Redesigning a nanobody against precorrin-2 dehydrogenase

The target is precorrin-2 dehydrogenase from Halodesulfurarchaeum, possibly a single domain of the full protein. The site is a mostly helical surface that also takes in a short strand and neighboring loops.

Target sequence: MIPLFHDFTDRRVVIFGGGAVAARKAALFATEAEVVVPSLAFHERFSEIDCRLHRTQIDGDLAAWYADDAFLVIPATDDAELNDRIAARAAEQGALVNRVDEAGRTITPSVIAGDNLTVGIATGGGSPAVSKYLRQQLEAEFETLDPMVELQSELRERAEDLPSAARREFLWDVLEDDRIHETLEAGKFEQARTLAMEHHP

Starting nanobody: EVQLVESGGGLVQAGGSLRLSCAASGSFDGILSIGWYRQAPGKQRVVVASIFLYTIKLYSNSVKGRFTISRDNAKNTVYLQMNSLKPEDTAVYYCWLEDYDDGDYWGQGTQVTVSS

Co-folded model of the target and the binder:
Amino acid sequence: MIPLFHDFTDRRVVIFGGGAVAARKAALFATEAEVVVPSLAFHERFSEIDCRLHRTQIDGDLAAWYADDAFLVIPATDDAELNDRIAARAAEQGALVNRVDEAGRTITPSVIAGDNLTVGIATGGGSPAVSKYLRQQLEAEFETLDPMVELQSELRERAEDLPSAARREFLWDVLEDDRIHETLEAGKFEQARTLAMEHHP
Amino acid sequence: EVQLVESGGGLVQAGGSLRLSCAASGSFDGILSIGWYRQAPGKQRVVVASIFLYTIKLYSNSVKGRFTISRDNAKNTVYLQMNSLKPEDTAVYYCWLEDYDDGDYWGQGTQVTVSS
Repeated sequence: MIPLFHDFTDRRVVIFGGGAVAARKAALFATEAEVVVPSLAFHERFSEIDCRLHRTQIDGDLAAWYADDAFLVIPATDDAELNDRIAARAAEQGALVNRVDEAGRTITPSVIAGDNLTVGIATGGGSPAVSKYLRQQLEAEFETLDPMVELQSELRERAEDLPSAARREFLWDVLEDDRIHETLEAGKFEQARTLAMEHHP
Repeated sequence: EVQLVESGGGLVQAGGSLRLSCAASGSFDGILSIGWYRQAPGKQRVVVASIFLYTIKLYSNSVKGRFTISRDNAKNTVYLQMNSLKPEDTAVYYCWLEDYDDGDYWGQGTQVTVSS
């Protein structure tokens, strides 16, 4: 598999089913996409998720109707045969299909999502233990690295008048400054910015 | 085994503020979600706010704009800042942790009472 990140702004995601798995999928995609969830019943977590809930009984014709303008369809009912029919009808309409009950052509990887940094981890089903180990290592660094993305973006703009090599050196010096890492980890972004500007030629 | 200990509940007048804390301890594989549920008398327990996948903050519509969830950099303590409290916010508030592999854990709850 080749990883792609999609911009889901103005995209529609349809999640068939209202259980806990559907709620987790909705929470992820509703950060960016228009999410619609057709189901007869809804897990209580949906009360904290910004999505459209359509109370209805699902069948193959209804699945085709919802999939017509969908970018991504997620069959997440408790009925595997219904999920198969939803997947087939969605694919006929040209939607991407993410299966929750079996491997498909589109997967949602293990995700760590920050304000500025997103990491996805996939092993192709090879090792859940390796994915978990790597996730633990990355989560330990995220407190610093996520706000560092924002800081680096601001510094790059402030250094736009520097020659390219000088700008790279400045930005890299900031990345390697342990004082800035400690300050970002403490949530003191303004202080981190001040320290970073000490590196500016 | 995971233990969740809530604190910060109490009695407050409408329009007031409270800050809830939840300390998580013990052995867990990873936090998929951590947050707060509440249960009003005679009602079912419902989600209030949570942090999902490390940084995604989710709020029920009834508290959005008034409550703020946060997590310290140790990731073992979650806070709920509750502002502009209403009598309808009166409930037992439960800390909740969804383990990546091991299901859900619940605190014993802390009472929040908002008088009019």

Residues are numbered sequentially along each chain, not by an antibody convention. Nothing here rests on a binding measurement, as every structure and every effect is a prediction.

The nanobody's binding loops are CDR1, CDR2 and CDR3. Each mutant is built from and compared with the reference, the best design so far, which is initially the starting nanobody. Changes carry forward only if their mutant becomes the reference.

1. What happens with isoleucine in place of Leu58, arginine in place of Glu98 and lysine in place of Tyr100? Leu58 in CDR2 rests against target Glu48. In CDR3, Glu98 forms salt bridges with target Arg24 and Arg45, while Tyr100 hydrogen-bonds to target Ser110 and leans on Arg135. Predicted affinity decreases, and the mutant cannot be placed reliably. Adding positive charges beside target arginines is a plausible cause.

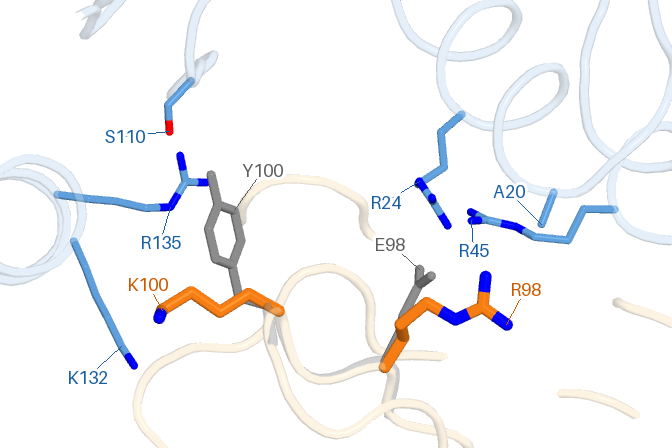
Arg98 and Lys100, overlaid on the reference pose near target Arg24, Arg45 and Arg135, with old side chains gray, new ones orange and target residues blue. The close-ups each come from a single predicted structure, whose polar contacts are dashed; the discussion ignores those that don't recur across predictions.

2. How does CDR2 respond to phenylalanine in place of Ile56, glycine in place of Leu58 and arginine in place of Tyr59? Ile56 touches target Thr31, Leu58 meets Glu48, and Tyr59 grazes Ser47 and Glu48. The set is computed to be unfavorable. With no dependable pose, the cause is unclear, though glycine gives up all side-chain packing.

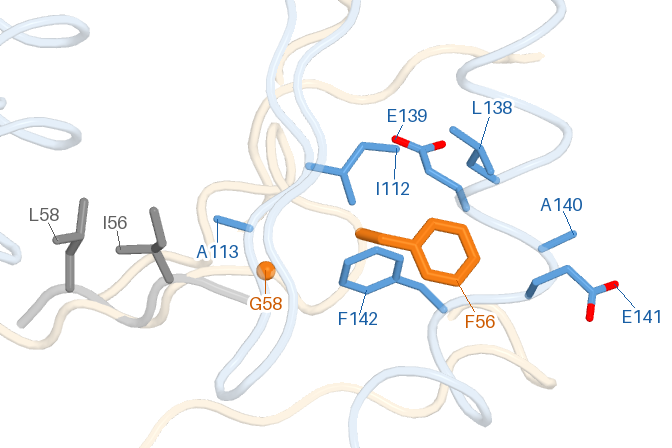
Phe56 and Gly58, overlaid on the reference pose, with target Ile112, Ala113, Glu139 and Phe142.

3. What about arginine in place of both Ser33 and Tyr59, with aspartate in place of Tyr100? Ser33 in CDR1 brushes target Arg45, Tyr59 skims Ser47 and Glu48, and Tyr100 engages Ser110 and Arg135. Predicted affinity decreases, leaving the binding mode uncertain. Arg33 may repel target Arg45, and aspartate lacks tyrosine's broad ring.

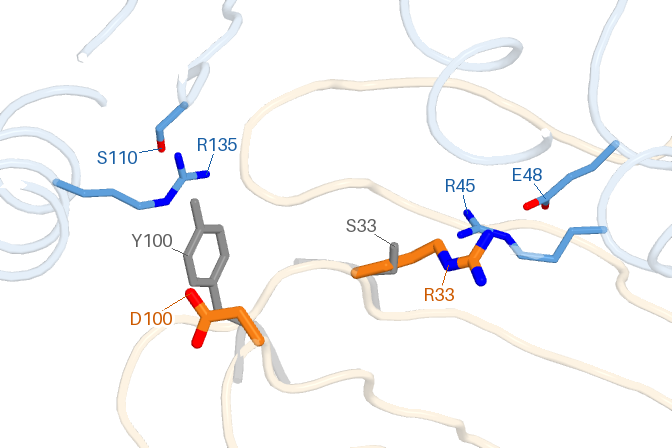
Asp100 and Arg33, overlaid on the reference pose, with target Arg45, Glu48, Ser110 and Arg135.

4. What does tyrosine in place of Leu58 do alone? The leucine lies against target Glu48. This change is computed to be unfavorable, and no trustworthy complex emerges. A large six-membered ring may be awkward to fit here.

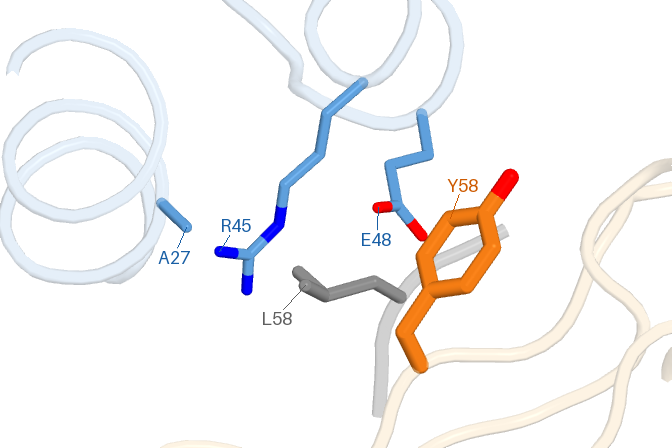
Tyrosine in place of Leu58, with target Ala27, Arg45 and Glu48.

5. What follows from tryptophan in place of Leu53, valine in place of Thr55 and aspartate in place of Glu98? In CDR2, Leu53 contacts target Val111, while Thr55 touches Ala113 and Gly114 and hydrogen-bonds to the Ala113 backbone. Glu98 pairs with target Arg24 and Arg45. Predicted affinity decreases, with no settled pose. Tryptophan's bulk, the missing hydroxyl or aspartate's shorter reach could each contribute.

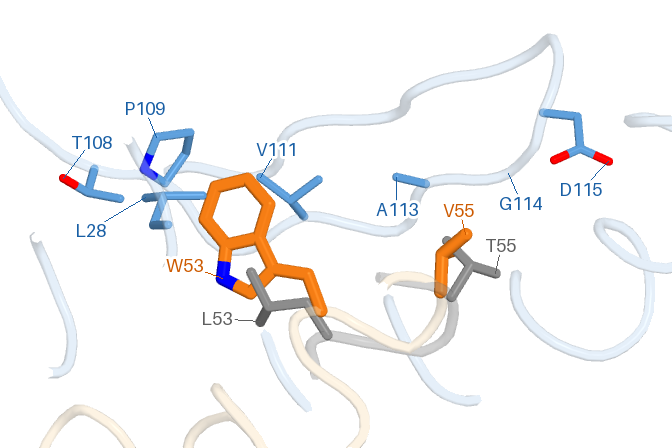
Trp53 and Val55, with target Leu28, Val111, Ala113 and Gly114.

6. How does valine in place of Ser33 fare? The serine makes only glancing contact with target Arg45. The swap is computed to be unfavorable, and the nanobody's position becomes doubtful. So light a contact hardly explains this, but a branched, nonpolar group may sit poorly beside the arginine.

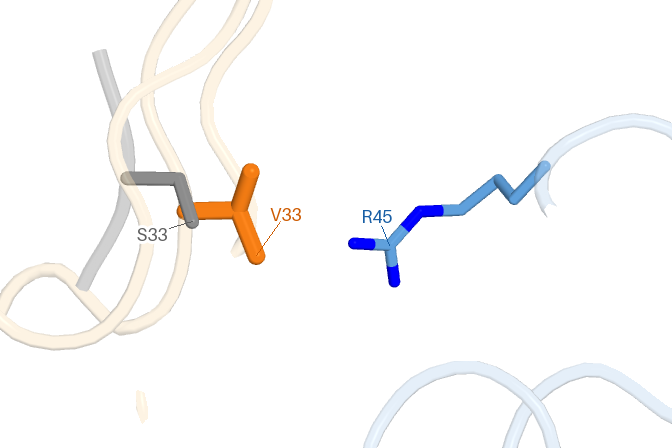
Valine in place of Ser33, with target Arg45.

7. What is the effect of valine in place of Phe52? This CDR2 ring lies across target Arg24, Ala27 and Leu28. Predicted affinity is essentially unchanged, so the reference stays. Valine only grazes target Ala27, Leu28 and Arg45. Binder Thr55 loses target Ala113 and Tyr54 leaves Phe142, but new hydrogen bonds, from Tyr54 to target Glu139 and the Asp29 backbone to Arg135, may compensate.

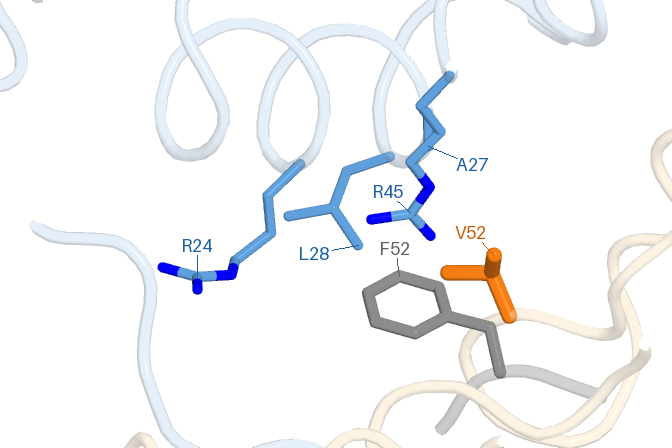
Valine in place of Phe52, with target Arg24, Ala27, Leu28 and Arg45.

8. What comes of valine in place of Leu32, lysine in place of Thr55 and methionine in place of Leu58? Leu32 in CDR1 touches target Arg24, Thr55 meets Ala113 and Gly114, and Leu58 contacts Glu48. The combination is computed to be about neutral and is not kept. Val32 retains its contact, Lys55 forms salt bridges with target Asp115 and Asp146, and Met58 adds Ala27 and Ile49. Perhaps offsetting this, binder Asp29 loses its salt bridge to target Lys132 and sits near the like-charged Glu139.

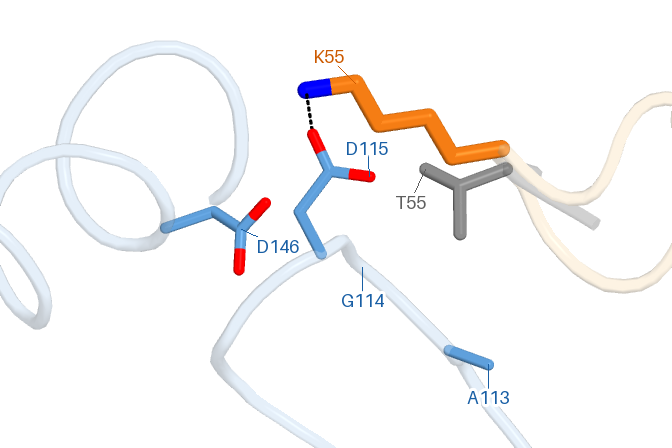
Lysine in place of Thr55, with target Ala113, Gly114, Asp115 and Asp146.

9. What about asparagine in place of Asp29, valine in place of Phe52 and arginine in place of Tyr54? Asp29 in CDR1 pairs with target Lys132, Phe52 covers Arg24, Ala27 and Leu28, and Tyr54 in CDR2 touches Ile112 and Phe142. Predicted affinity increases, and this mutant becomes the reference. Asn29 still touches target Lys132, without the salt bridge, and Val52 makes only light contacts. Arg54 lies against target Phe142 and pairs with Glu143, suiting that acidic helix face. Since Val52 alone is neutral, the gain probably involves Arg54, Asn29 or both.

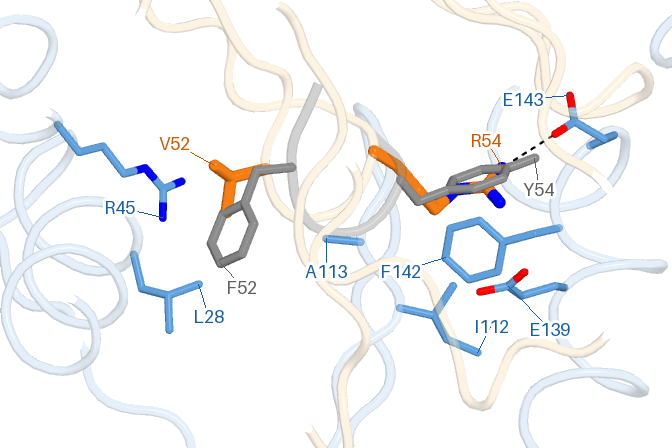
Arg54 and Val52, with target Leu28, Glu139, Phe142 and Glu143.

10. What does leucine in place of Glu98 do? The glutamate rests against target Arg24 and forms salt bridges with it and Arg45. Predicted affinity decreases sharply, and no reliable pose remains. Leucine is similar in size but uncharged, so it probably leaves both arginines without their partner.

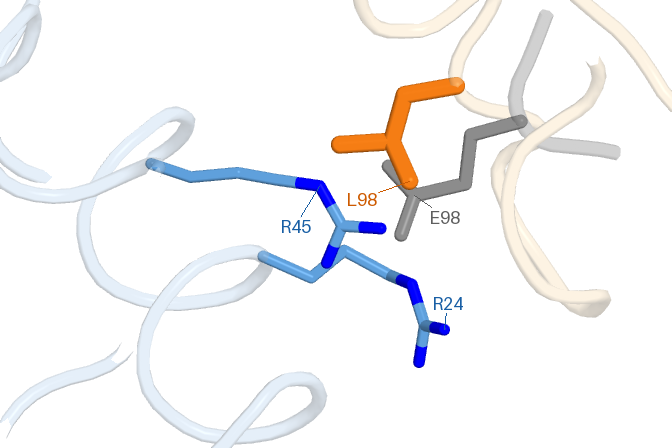
Leucine in place of Glu98, with target Arg24 and Arg45.

11. How do alanine in place of Ser33, phenylalanine in place of Leu58 and serine in place of Tyr100 fare together? In this reference, Ser33 hydrogen-bonds to target Arg45 and Leu58 touches Ala27 and Glu48. Tyr100 contacts target Ser110 and Arg135 and hydrogen-bonds to the Val111 backbone. The trio is computed to be strongly unfavorable, with no convincing placement. Losing the hydroxyl at 33, gaining a large ring at 58 and shrinking 100 are all possible causes.

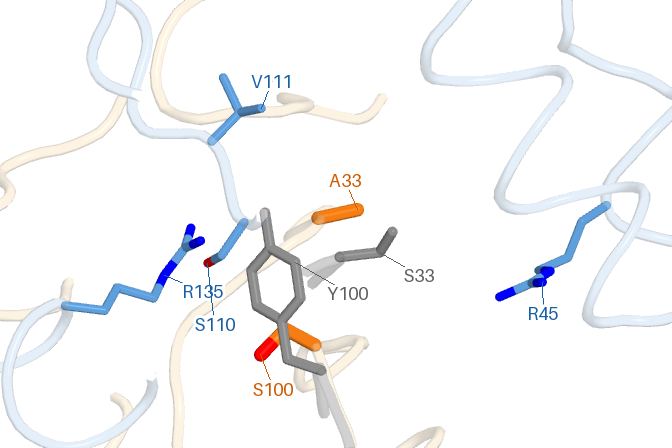
Ser100 and Ala33, with target Arg45, Ser110, Val111 and Arg135.

12. What happens with serine in place of Phe28, phenylalanine in place of Arg54 and tyrosine in place of Thr55? Binder Phe28 in CDR1 brushes target Lys132 and Gln136, Arg54 engages Phe142 and Glu143, and Thr55 touches Gly114. Predicted affinity decreases. Ser28 makes no lasting contact, Phe54 shifts to target Arg135, and Tyr55 lies on Val111 and Ala113, while binder Leu53 loses Val111. The new packing apparently cannot make up for this and the lost salt bridge.

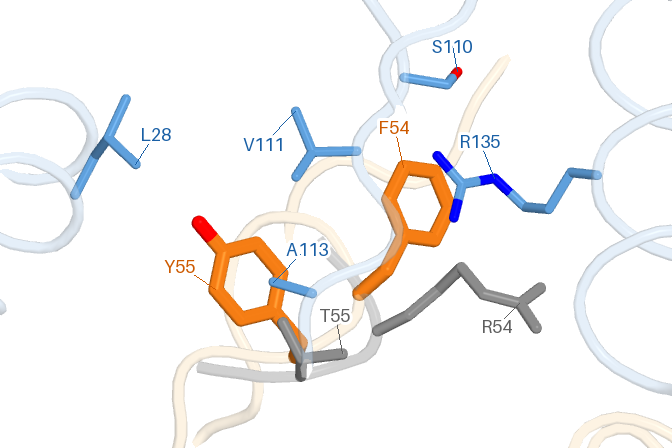
Phe54 and Tyr55, with the reference overlaid on the new pose, and target Val111, Ala113 and Arg135.

13. What follows from phenylalanine in place of Leu32, glutamine in place of Thr55 and histidine in place of Leu58? Leu32 touches target Arg24, Thr55 meets Gly114, and Leu58 contacts Ala27 and Glu48. These changes are computed to be favorable, giving a new reference. Each position keeps its partners, and His58 adds a hydrogen bond to the target Ala27 backbone. Its compact polar ring may fit where larger rings seem not to, and Phe32 could stack against the arginine, but no change is isolated.

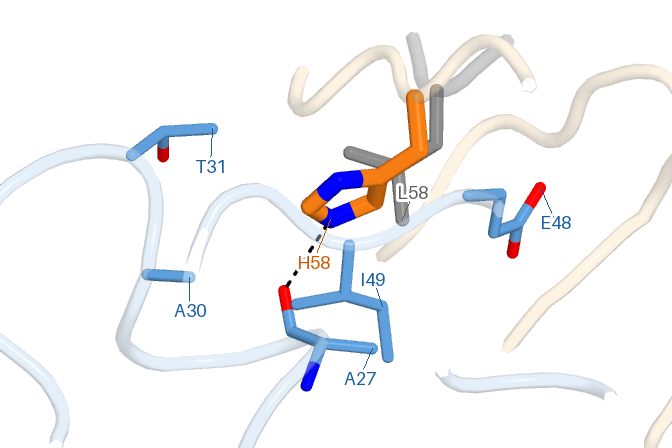
Histidine in place of Leu58, with target Ala27, Thr31, Glu48 and Ile49.

14. What about serine in place of Asn29, asparagine in place of Phe32 and tyrosine in place of Arg54? Asn29 now touches target Gln136, and Phe32 lies on Arg24. Arg54 pairs with target Glu139 and Glu143 and hydrogen-bonds to the Ala113 backbone. Predicted affinity decreases steeply, and the pose is unresolved. Giving up both the charge at 54 and the nonpolar surface at 32 may be responsible.

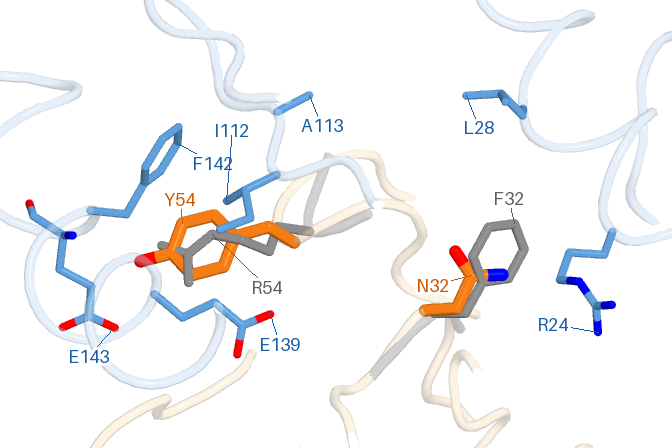
Tyr54 and Asn32, with target Arg24, Ala113, Glu139 and Glu143.

15. What is the effect of glycine in place of Asp102? This CDR3 aspartate forms a salt bridge with target Lys132. Predicted affinity increases, and the mutant takes over as the reference. Gly102 merely grazes target Arg24, but binder Asn29 gains a hydrogen bond to Arg135, Val52 reaches Leu28 and Arg54 reaches Ile112, while Tyr100 leaves Ser110. Glycine's flexibility may let the nanobody settle better, outweighing the lost salt bridge.

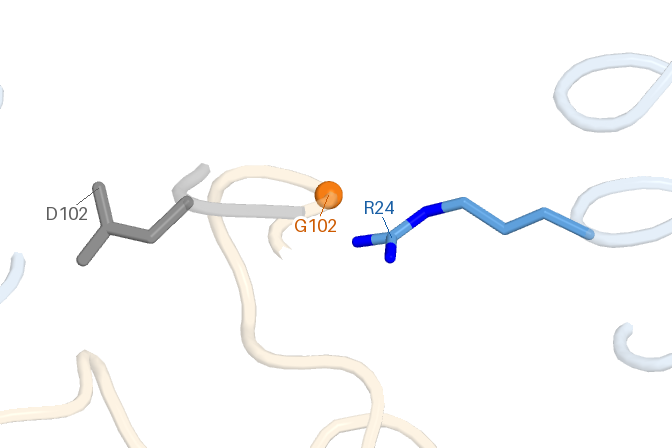
Glycine in place of Asp102, with the reference overlaid on the new pose, and target Arg24.

16. How does arginine in place of Tyr100 fare? The tyrosine leans on target Arg135 and hydrogen-bonds to the Val111 backbone, while its own backbone bonds to Arg24. The change is computed to be highly unfavorable. Arg100 keeps these contacts but brings positive charge close to target Arg135, and binder Arg54 loses Ile112. Repulsion probably contributes, though the mutants carrying aspartate or serine here suggest the ring itself may also matter.

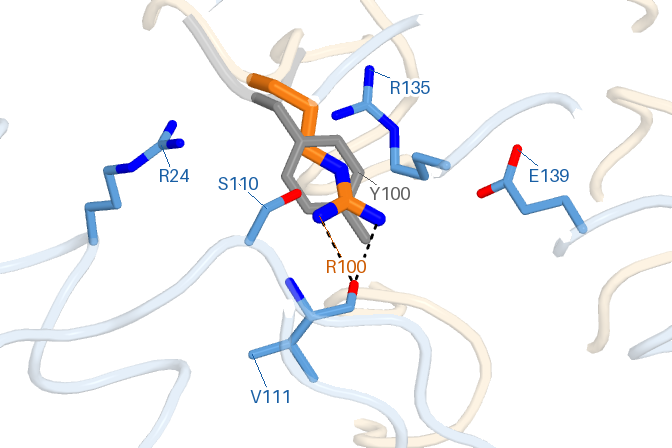
Arginine in place of Tyr100, with target Arg24, Val111 and Arg135.

17. What comes of leucine in place of Gly30, serine in place of Ile56 and proline in place of Tyr59? Gly30 in CDR1 skims target Arg135, Ile56 rests on Thr31, and Tyr59 brushes Glu48. There is a large decrease in predicted affinity, with no credible pose. Replacing glycine and introducing proline both restrict the backbone, which could distort the loops, and serine offers less packing.

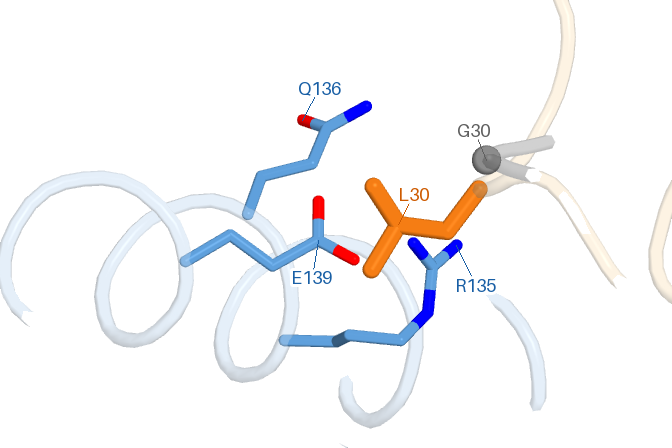
Leu30, overlaid on the reference pose, with target Arg135, Gln136 and Glu139.

18. What happens with serine in place of Phe32, lysine in place of Arg54 and arginine in place of Tyr59? Phe32 contacts target Arg24, and Tyr59 grazes Glu48. Arg54 lies along target Ile112, Ala113 and Phe142 and pairs with Glu143. The set is computed to be markedly unfavorable, and its placement is uncertain. Lysine keeps the charge but lacks arginine's flat, hydrogen-bonding tip, although either other change could equally be responsible.

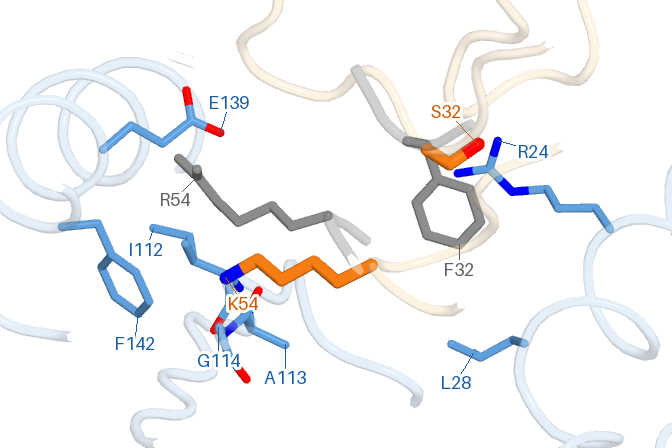
Lys54 and Ser32, overlaid on the reference pose, with target Arg24, Ile112, Glu139 and Phe142.

The best design overall is mutant 15, which carries Asn29, Phe32, Val52, Arg54, Gln55, His58 and Gly102. Its predicted affinity is far higher than the starting nanobody's, though confidence in the modelled interface is only moderate.

Final sequence: EVQLVESGGGLVQAGGSLRLSCAASGSFNGIFSIGWYRQAPGKQRVVVASIVLRQIKHYSNSVKGRFTISRDNAKNTVYLQMNSLKPEDTAVYYCWLEDYDGGDYWGQGTQVTVSS

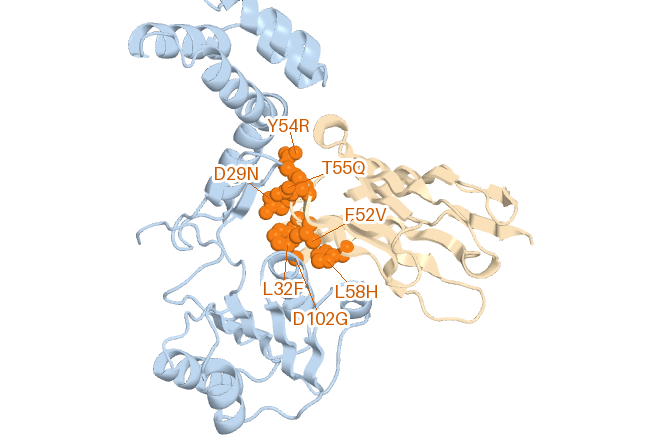
The final complex, with the target pale blue, the binder pale orange and side chains that differ from the start as orange spheres.

What does this target want from a binder? The predictions most clearly favor partners for its arginines: glutamate at 98 for target Arg24 and Arg45, a small polar serine at 33 for Arg45, and tyrosine at 100 against Arg135. They also favor glycine over aspartate at 102, even at the price of a salt bridge.

Less certainly, because these changes come in groups, they favor arginine at 54 beside target Phe142 and Glu143, histidine at 58 by Ala27, and a nonpolar side chain at 32 against Arg24. Binder Leu53, Ile56 and Trp96 supply further packing in the final model, and position 52 tolerates valine.

The predictions argue against removing the charge at 98, adding positive charge at 100, and putting valine at 33 or tyrosine at 58.